Nanobody design against a Rhodospirillales hemerythrin-like protein

A helical tyrosine, with two tryptophans nearby, marked the site on the target, a hemerythrin-like domain-containing protein from Rhodospirillales. The binder was a 115-residue nanobody. Every structure and outcome here came from computation, and no affinity was measured.

Target sequence, possibly a single domain of the protein: MTHLSRHSYSSSYSSAGRRVADWSPSEHSVGLDPLDHDHNLIFIALGTLENELKFLRRGPTLHKTVKFLSHLTERHFAREEHLMERLSYPKAREHREQHGLLTAWMEAVLPSLGEMRRPSYDDAVVAYLADWWSLHNERHDKHYGQFALERPHETGNILKLMEYSSAA

Starting nanobody: QVQLVESGGALVQPGGSLRLSCAASGFTSPIHYVRWYRQAPGKEREWVAGMLVREGYTSYEDSVKGRFTISRDDARNTVYLQMNSLKPEDTAVYYCNVLSPGDYWGQGTQVTVSS

A model of the two together, with the target as the first chain:
Amino acid sequence: MTHLSRHSYSSSYSSAGRRVADWSPSEHSVGLDPLDHDHNLIFIALGTLENELKFLRRGPTLHKTVKFLSHLTERHFAREEHLMERLSYPKAREHREQHGLLTAWMEAVLPSLGEMRRPSYDDAVVAYLADWWSLHNERHDKHYGQFALERPHETGNILKLMEYSSAA
Amino acid sequence: QVQLVESGGALVQPGGSLRLSCAASGFTSPIHYVRWYRQAPGKEREWVAGMLVREGYTSYEDSVKGRFTISRDDARNTVYLQMNSLKPEDTAVYYCNVLSPGDYWGQGTQVTVSS
């Protein structure tokens, strides 16, 4: 592992070069383009956050990345919940509750991110988010994605409305 | 008061097995993420395994995949690390780390793999 910085925060508890995965269609697609785009942006934001913490890009830059990730997450959850509601997805309530739990967690922990005295905290937060989003894609996205793809007419109409809203 | 207590570290022969425990108490907020780290003499502390507590999702460092398994017992509020096919390179102090809004560490338990 090559470190670019002499500031060795987390050298005592490094995650051994753990890297946020790149989003890829073969591994992460749910078959629904607007939502795939949301997931791609979230993975990019997570990777940016990881790099900023590793290379000591802290303060205003880190704060902007945290706010961007929070915004992407909130927007994406709203779009998923809209899709699930419109399709009468049987597990929509359970899925929404999981979104609420992550949102509450992020509100509690992200303000402290990047504090100098807590390098293992920064690593733990990023690792948690990376694992959470990987699981979210695999377990939950595939399930509602399959449900939606079994209803192509209704899904197509909903996706068209999502693209219209994004263009505005 | 929050406490994390690791246990189960021992001297074991190569090829042997151990189960480490991390007993958590005093948390008033949900525990979200548990990780195991290790630190060999003269080395930096390194990540070994992690678990999303509510979801049960687990992840492992490459050198321990297939040999180590992280698991949980909700009734005892305890997380385990089952270590099989132990090698001398696994010799280290093993630490439990918990993420609840804050970040918490135990004191560690010594694992020694030696003939």

Residues are numbered sequentially along each chain, rather than by an antibody scheme. In the starting model, that target tyrosine, Tyr128, touched all three binder loops: His32 and Tyr33 in CDR1, Leu52 in CDR2 and Leu99 in CDR3. Each trial was made on the best design so far, called the baseline, and compared with it.

1. The swap Y57E was examined in CDR2, and predicted binding was enhanced by it. The tyrosine had rested against target Asp131 and Leu135. Glutamate kept the Leu135 contact and added a salt bridge to target Arg139 and a hydrogen bond to His140, although binder Leu99 lost touch with target Val125. An acid probably suited this basic edge of the site better than a neutral ring. Y57E entered the baseline.

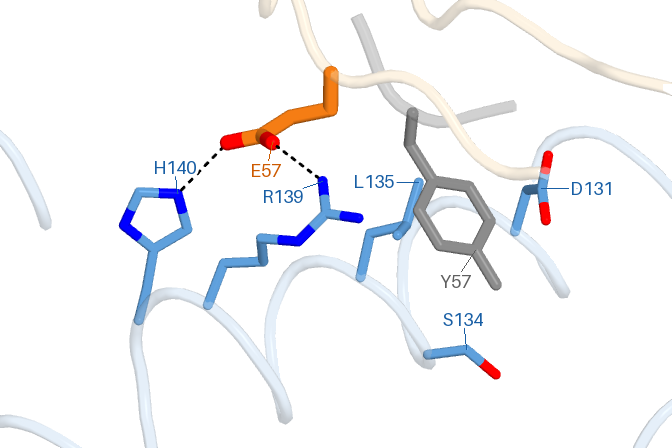
Y57E near target Asp131, Leu135, Arg139 and His140, with the old side chain in gray, the new one in orange and target residues in blue. Throughout, dashed lines are the polar contacts of just the one model drawn; a bond that most other predictions lack is treated as absent in the text.

2. Due to S100W in CDR3, the predicted interaction was severely undermined. Serine had only grazed target Tyr121, and with tryptophan the complex could not be modelled reliably. A light contact did not necessarily mean spare room, and the large indole may have crowded the target or bent the loop. The baseline kept Ser100.

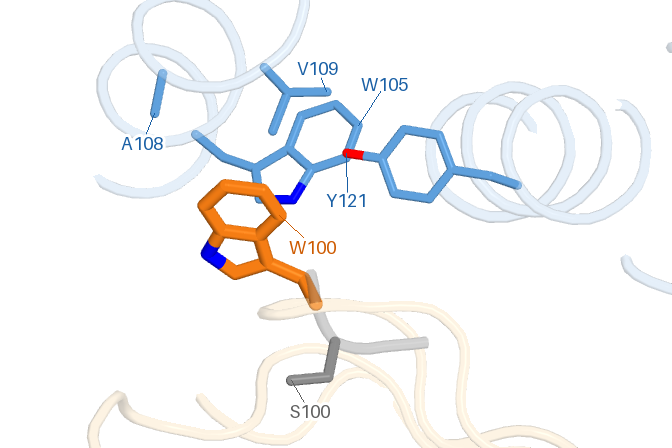
S100W with target Trp105, Ala108, Val109 and Tyr121.

3. When it came to Y33V in CDR1, modelled binding got much worse. The tyrosine had lain against target Ala127, Tyr128 and Asp131 and hydrogen-bonded to Asp131. The valine variant had no dependable placement on the target, plausibly because a short branched side chain supplied neither the broad ring nor the hydroxyl. The swap was dropped.

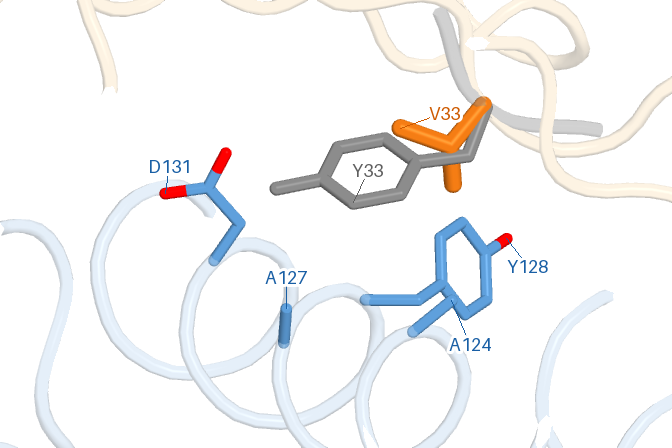
Y33V laid onto the baseline pose, beside target Ala127, Tyr128 and Asp131.

4. Once D103L was introduced in CDR3, the nanobody was predicted to bind about as before. Aspartate had hydrogen-bonded to target Ser120 and touched both Ser120 and Tyr121. Leucine lost the bond, kept the packing and reached target Ala124, so extra nonpolar contact may have offset the lost polar one. With no clear gain, the baseline kept Asp103.

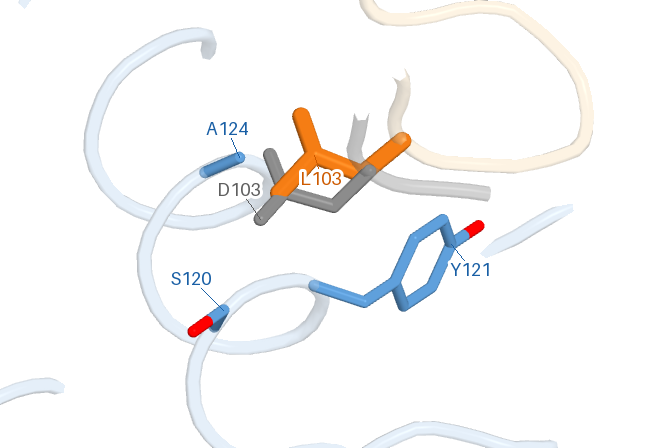
D103L with target Ser120, Tyr121 and Ala124.

5. Incorporating R54P and E57Y, both in CDR2, sharply reduced predicted affinity. Proline still touched target Leu101 but lacked the arginine's hydrogen bond to that residue's backbone. The restored tyrosine lay against target Arg139 and His140 and bonded to His140, but gave up the salt bridge and the Leu135 contact. The nanobody also shifted, gaining some contacts through CDR1 and CDR3 and losing others. Both missing polar links could have mattered, and neither swap was kept.

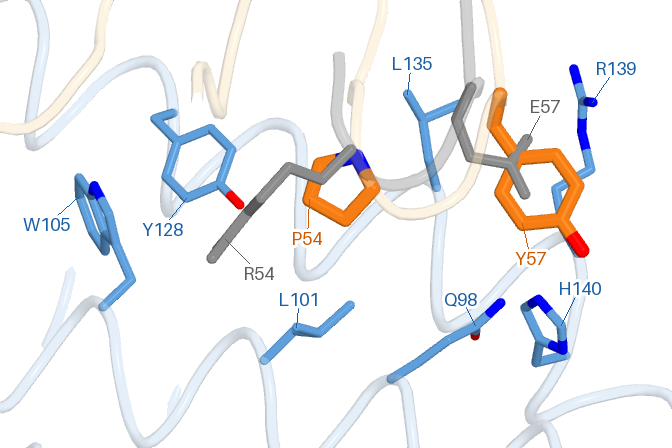
R54P and E57Y with target Leu101, Leu135, Arg139 and His140.

6. The pair Y33V and D103L was examined, and predicted binding was greatly diminished. No reliable pose remained to show what replaced the tyrosine's contacts around target Asp131 or the aspartate's bond to target Ser120. Since Y33V alone had done the same and D103L alone had been neutral, losing Tyr33 was the likely cause. The baseline stood.

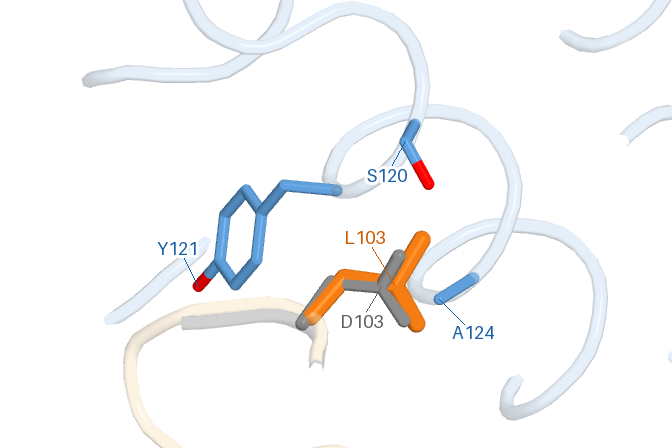
D103L, in the double variant laid onto the baseline pose, beside target Ser120, Tyr121 and Ala124.

7. Due to R54G, the modelled interaction was heavily undermined. Arginine had both leaned on target Leu101 and bonded to its backbone, whereas glycine scarcely reached it. Elsewhere, binder His32, Leu99 and Pro101 picked up contacts, while binder Ser59 and Asp103 each lost one. This single swap suggested that the long arginine side chain helped secure CDR2, though glycine's flexibility may also have loosened the loop. Arg54 stayed.

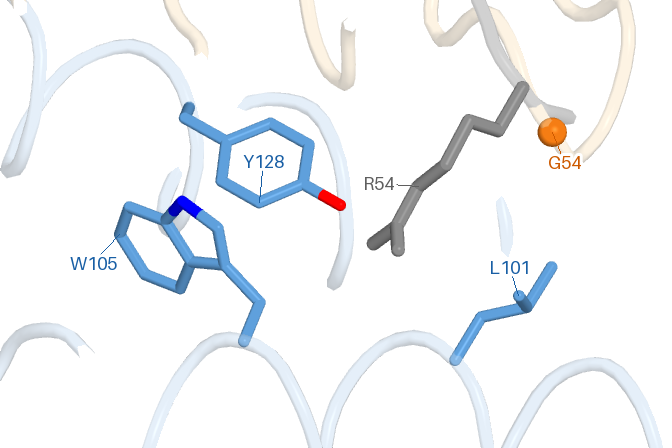
R54G with target Leu101, Trp105 and Tyr128.

8. When it came to L52I in CDR2, predicted binding got far worse. Leucine had nestled among target Tyr128, Asp131, Trp132 and Leu135, and the isoleucine variant could not be placed with confidence. The two side chains are equal in size and similarly nonpolar, but isoleucine branches closer to the backbone. This largely hydrophobic patch therefore seemed to demand a particular shape, and Leu52 was retained.

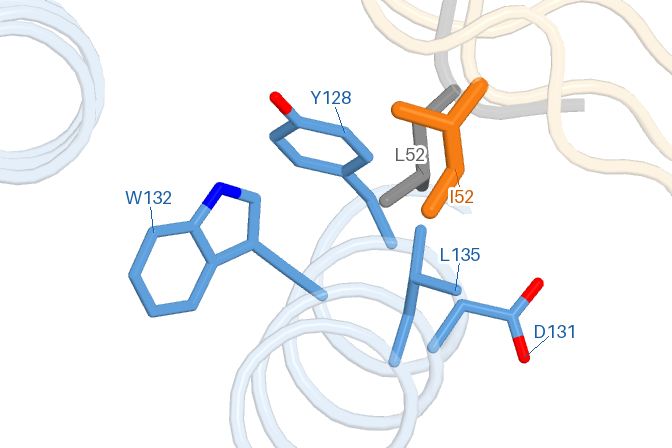
L52I with target Tyr128, Asp131, Trp132 and Leu135.

9. Once Y33L was introduced, the nanobody was expected to bind much more loosely. As with valine, no trustworthy model of the complex emerged. Leucine offered more bulk, but still no flat ring to lay against target Ala127 and Tyr128 and no donor for target Asp131. Nonpolar bulk alone was apparently insufficient, and the swap was discarded.

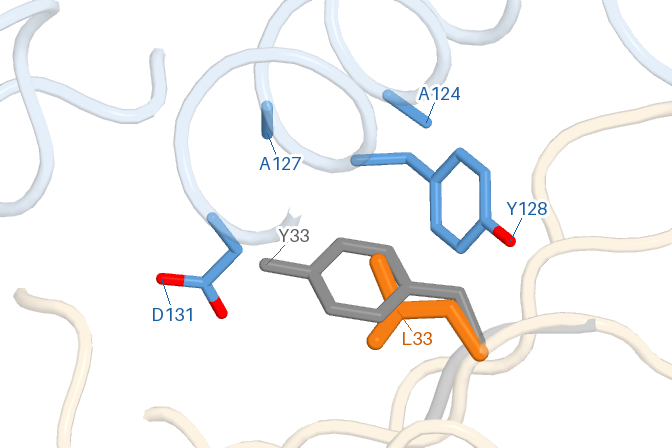
Y33L laid onto the baseline pose, beside target Ala124, Ala127, Tyr128 and Asp131.

10. Incorporating E55F in CDR2 and D103N in CDR3 reduced predicted affinity by a wide margin. Glu55 had hydrogen-bonded to target Tyr128 and Trp132. Phenylalanine packed against target Gln98, Leu101 and Trp132 but could make neither bond. Asparagine gave up the charge at position 103 while still bonding to target Ser120 and touching Tyr121. Because D103L had been tolerated, the lost Glu55 bonds were the likelier explanation, although neither swap was tested alone. Both were dropped.

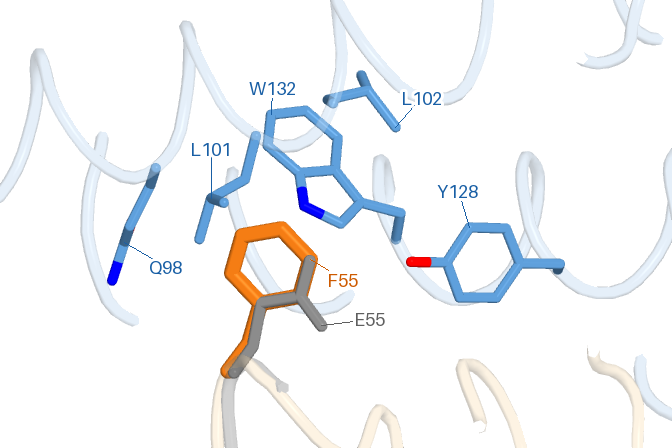
E55F with target Gln98, Leu101, Tyr128 and Trp132.

11. The swap S100N was examined, and modelled binding was greatly diminished by it. Asparagine is polar like serine and only modestly larger, yet it left the nanobody without a credible pose. Serine's faint contact with target Tyr121 did not explain so large an effect. Together with S100W, the result suggested that space or loop geometry required a small residue. Ser100 remained.

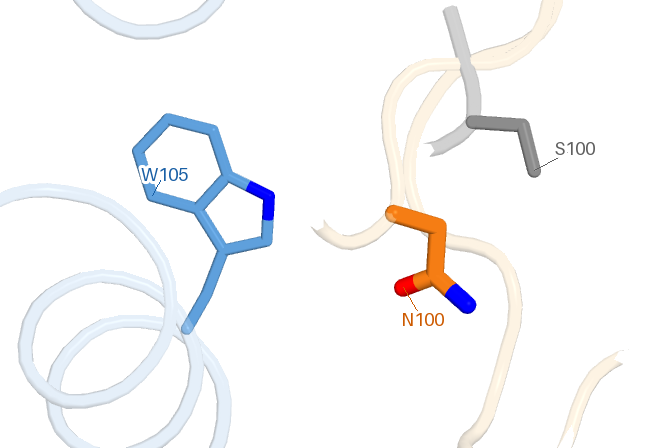
S100N near target Trp105.

12. Due to Y33F and R54T together, the predicted interaction was badly undermined, and no reliable complex was obtained. Phenylalanine preserved the ring but lacked the hydroxyl that had bonded to target Asp131. Threonine was probably too short to copy the arginine's bond to the target Leu101 backbone. Both positions had been sensitive to single swaps, so the loss could not be assigned to the hydroxyl alone. Neither swap was carried forward.

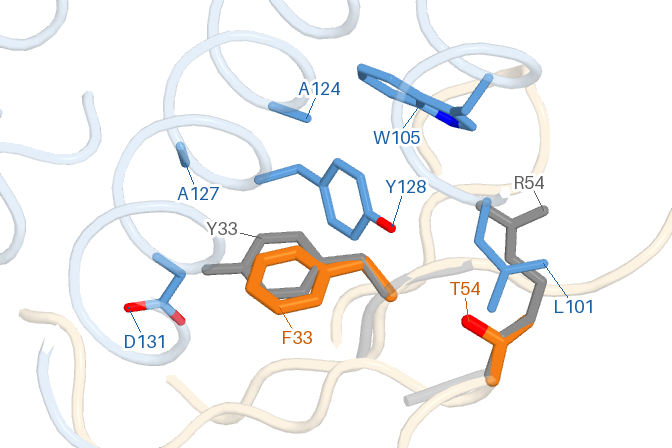
Y33F and R54T laid onto the baseline pose, beside target Leu101, Ala127, Tyr128 and Asp131.

13. When it came to H32A in CDR1 with R54M in CDR2, predicted binding got worse. Histidine had touched target Trp105, and in a shifted pose alanine touched both Trp105 and Tyr128. Methionine kept the packing on target Leu101 but lost the backbone hydrogen bond. The drop was smaller than with R54G, perhaps because a long side chain did part of arginine's job, though the effect of H32A could not be separated. The baseline was unchanged.

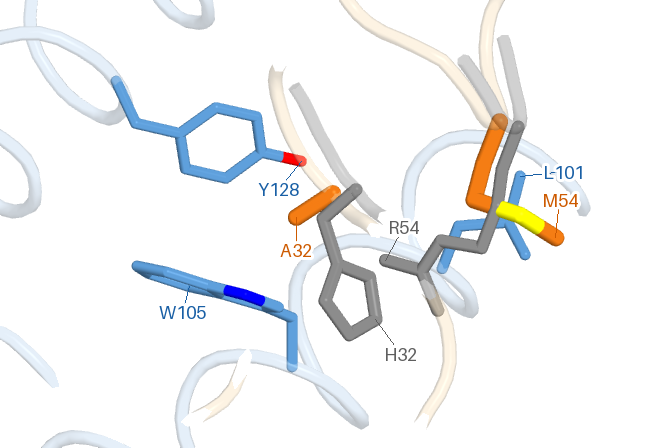
H32A and R54M with target Leu101, Trp105 and Tyr128.

14. Once R54F and S100A were introduced, the nanobody was predicted to bind more loosely. Phenylalanine, like methionine, lay against target Leu101 without bonding to it. Alanine brushed target Trp105 where serine had brushed Tyr121. Binder His32, Glu55 and Leu99 gained contacts, while Asp103 lost its packing on target Ser120. The pose survived, consistent with position 100 accepting a small residue, and the missing arginine bond was a plausible source of the loss. Neither swap was kept.

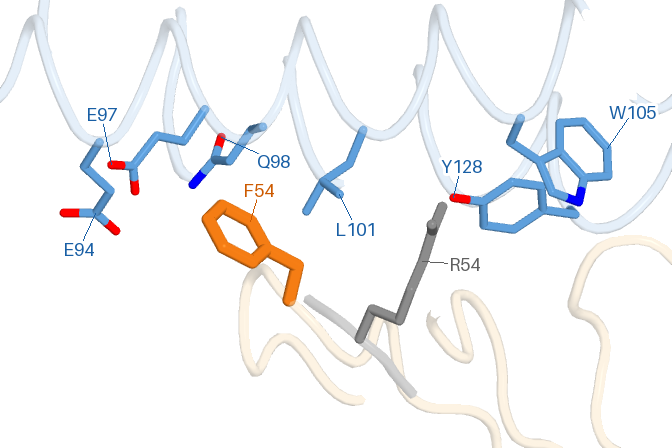
R54F with target Gln98, Leu101, Trp105 and Tyr128.

15. Incorporating G50S in CDR2 and G102Y in CDR3 boosted predicted affinity. Gly50 had made no consistent contact, and serine added a hydrogen bond to target Asp131. Gly102 had only skimmed target Tyr121, whereas tyrosine packed against it and target Met116. Next door, binder Asp103 gained a salt bridge and a backbone hydrogen bond with target Arg118, and binder Glu55 reached target Gln98. Each new side chain appeared to fill unused space with suitable chemistry, but their shares of the gain were unknown. Both entered the baseline.

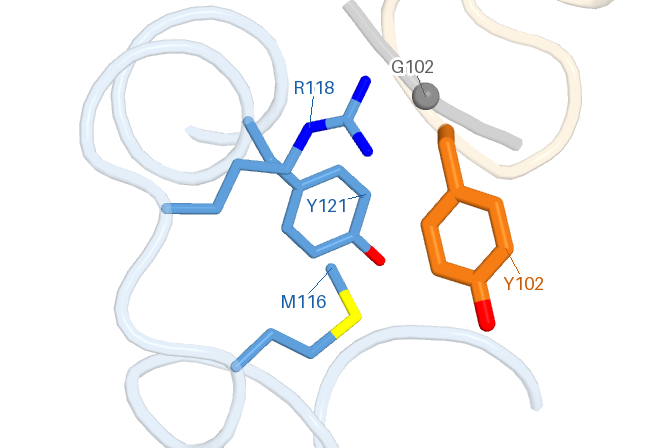
G102Y with target Met116, Arg118 and Tyr121.

16. The swap D103S was examined, and predicted binding was severely diminished by it. In this baseline, the aspartate formed a salt bridge with target Arg118 and hydrogen bonds with Arg118, Ser120 and the Tyr121 backbone. The shorter, uncharged serine gave no convincing pose. D103L had been tolerated before the Arg118 contacts appeared, so the acid may have become more important since, or serine may simply have lacked leucine's compensating bulk. Asp103 was retained.

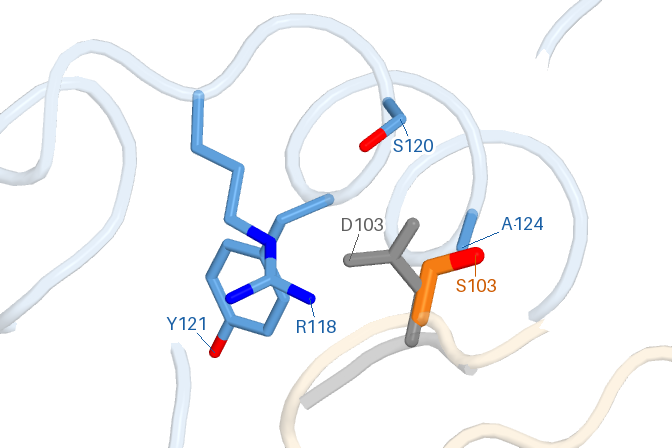
D103S laid onto the baseline pose, beside target Arg118, Ser120, Tyr121 and Ala124.

The best design was the one from trial 15, carrying G50S, Y57E and G102Y. It was predicted to bind far better than the starting nanobody, with moderate confidence in the modelled interface.

Final sequence: QVQLVESGGALVQPGGSLRLSCAASGFTSPIHYVRWYRQAPGKEREWVASMLVREGETSYEDSVKGRFTISRDDARNTVYLQMNSLKPEDTAVYYCNVLSPYDYWGQGTQVTVSS

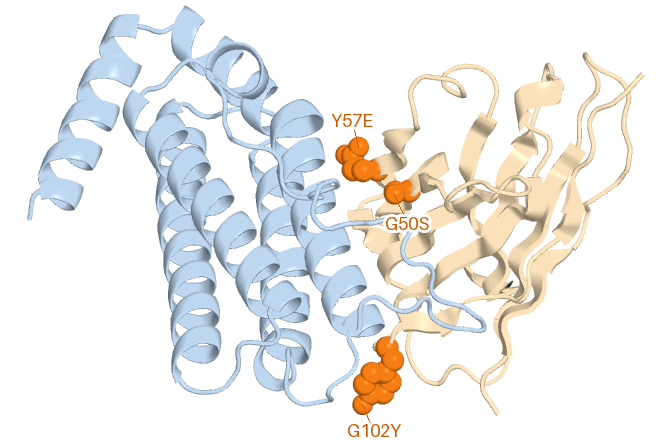
The whole final complex, with the target in pale blue, the binder in pale orange and the side chains that differ from the start as orange spheres.

At the centre of the site, the predictions favored binder Tyr33 and Leu52 against the helix bearing target Tyr128 and Asp131. Around them, they favored side chains with matching polar partners: binder Arg54 for the target Leu101 backbone, Glu55 for Tyr128 and Trp132, Glu57 for Arg139 and His140, and Asp103 for Arg118 and Ser120. A small hydroxyl at position 50, facing target Asp131, and an aromatic ring at 102, against target Met116 and Tyr121, were favored as a pair. Binder Arg35, paired with target Asp123, and Leu99, against target Tyr121 and Ala124, also contributed contacts but were never varied.

The predictions disfavored aliphatic replacements for Tyr33, isoleucine at 52, residues larger than serine at 100, and serine at 103. Variants that traded the hydrogen bonds of Arg54 or Glu55 for nonpolar packing also fared worse, though always alongside a second swap. Overall, the modelled target rewarded keeping the closely fitted centre intact while adding complementary contacts around it.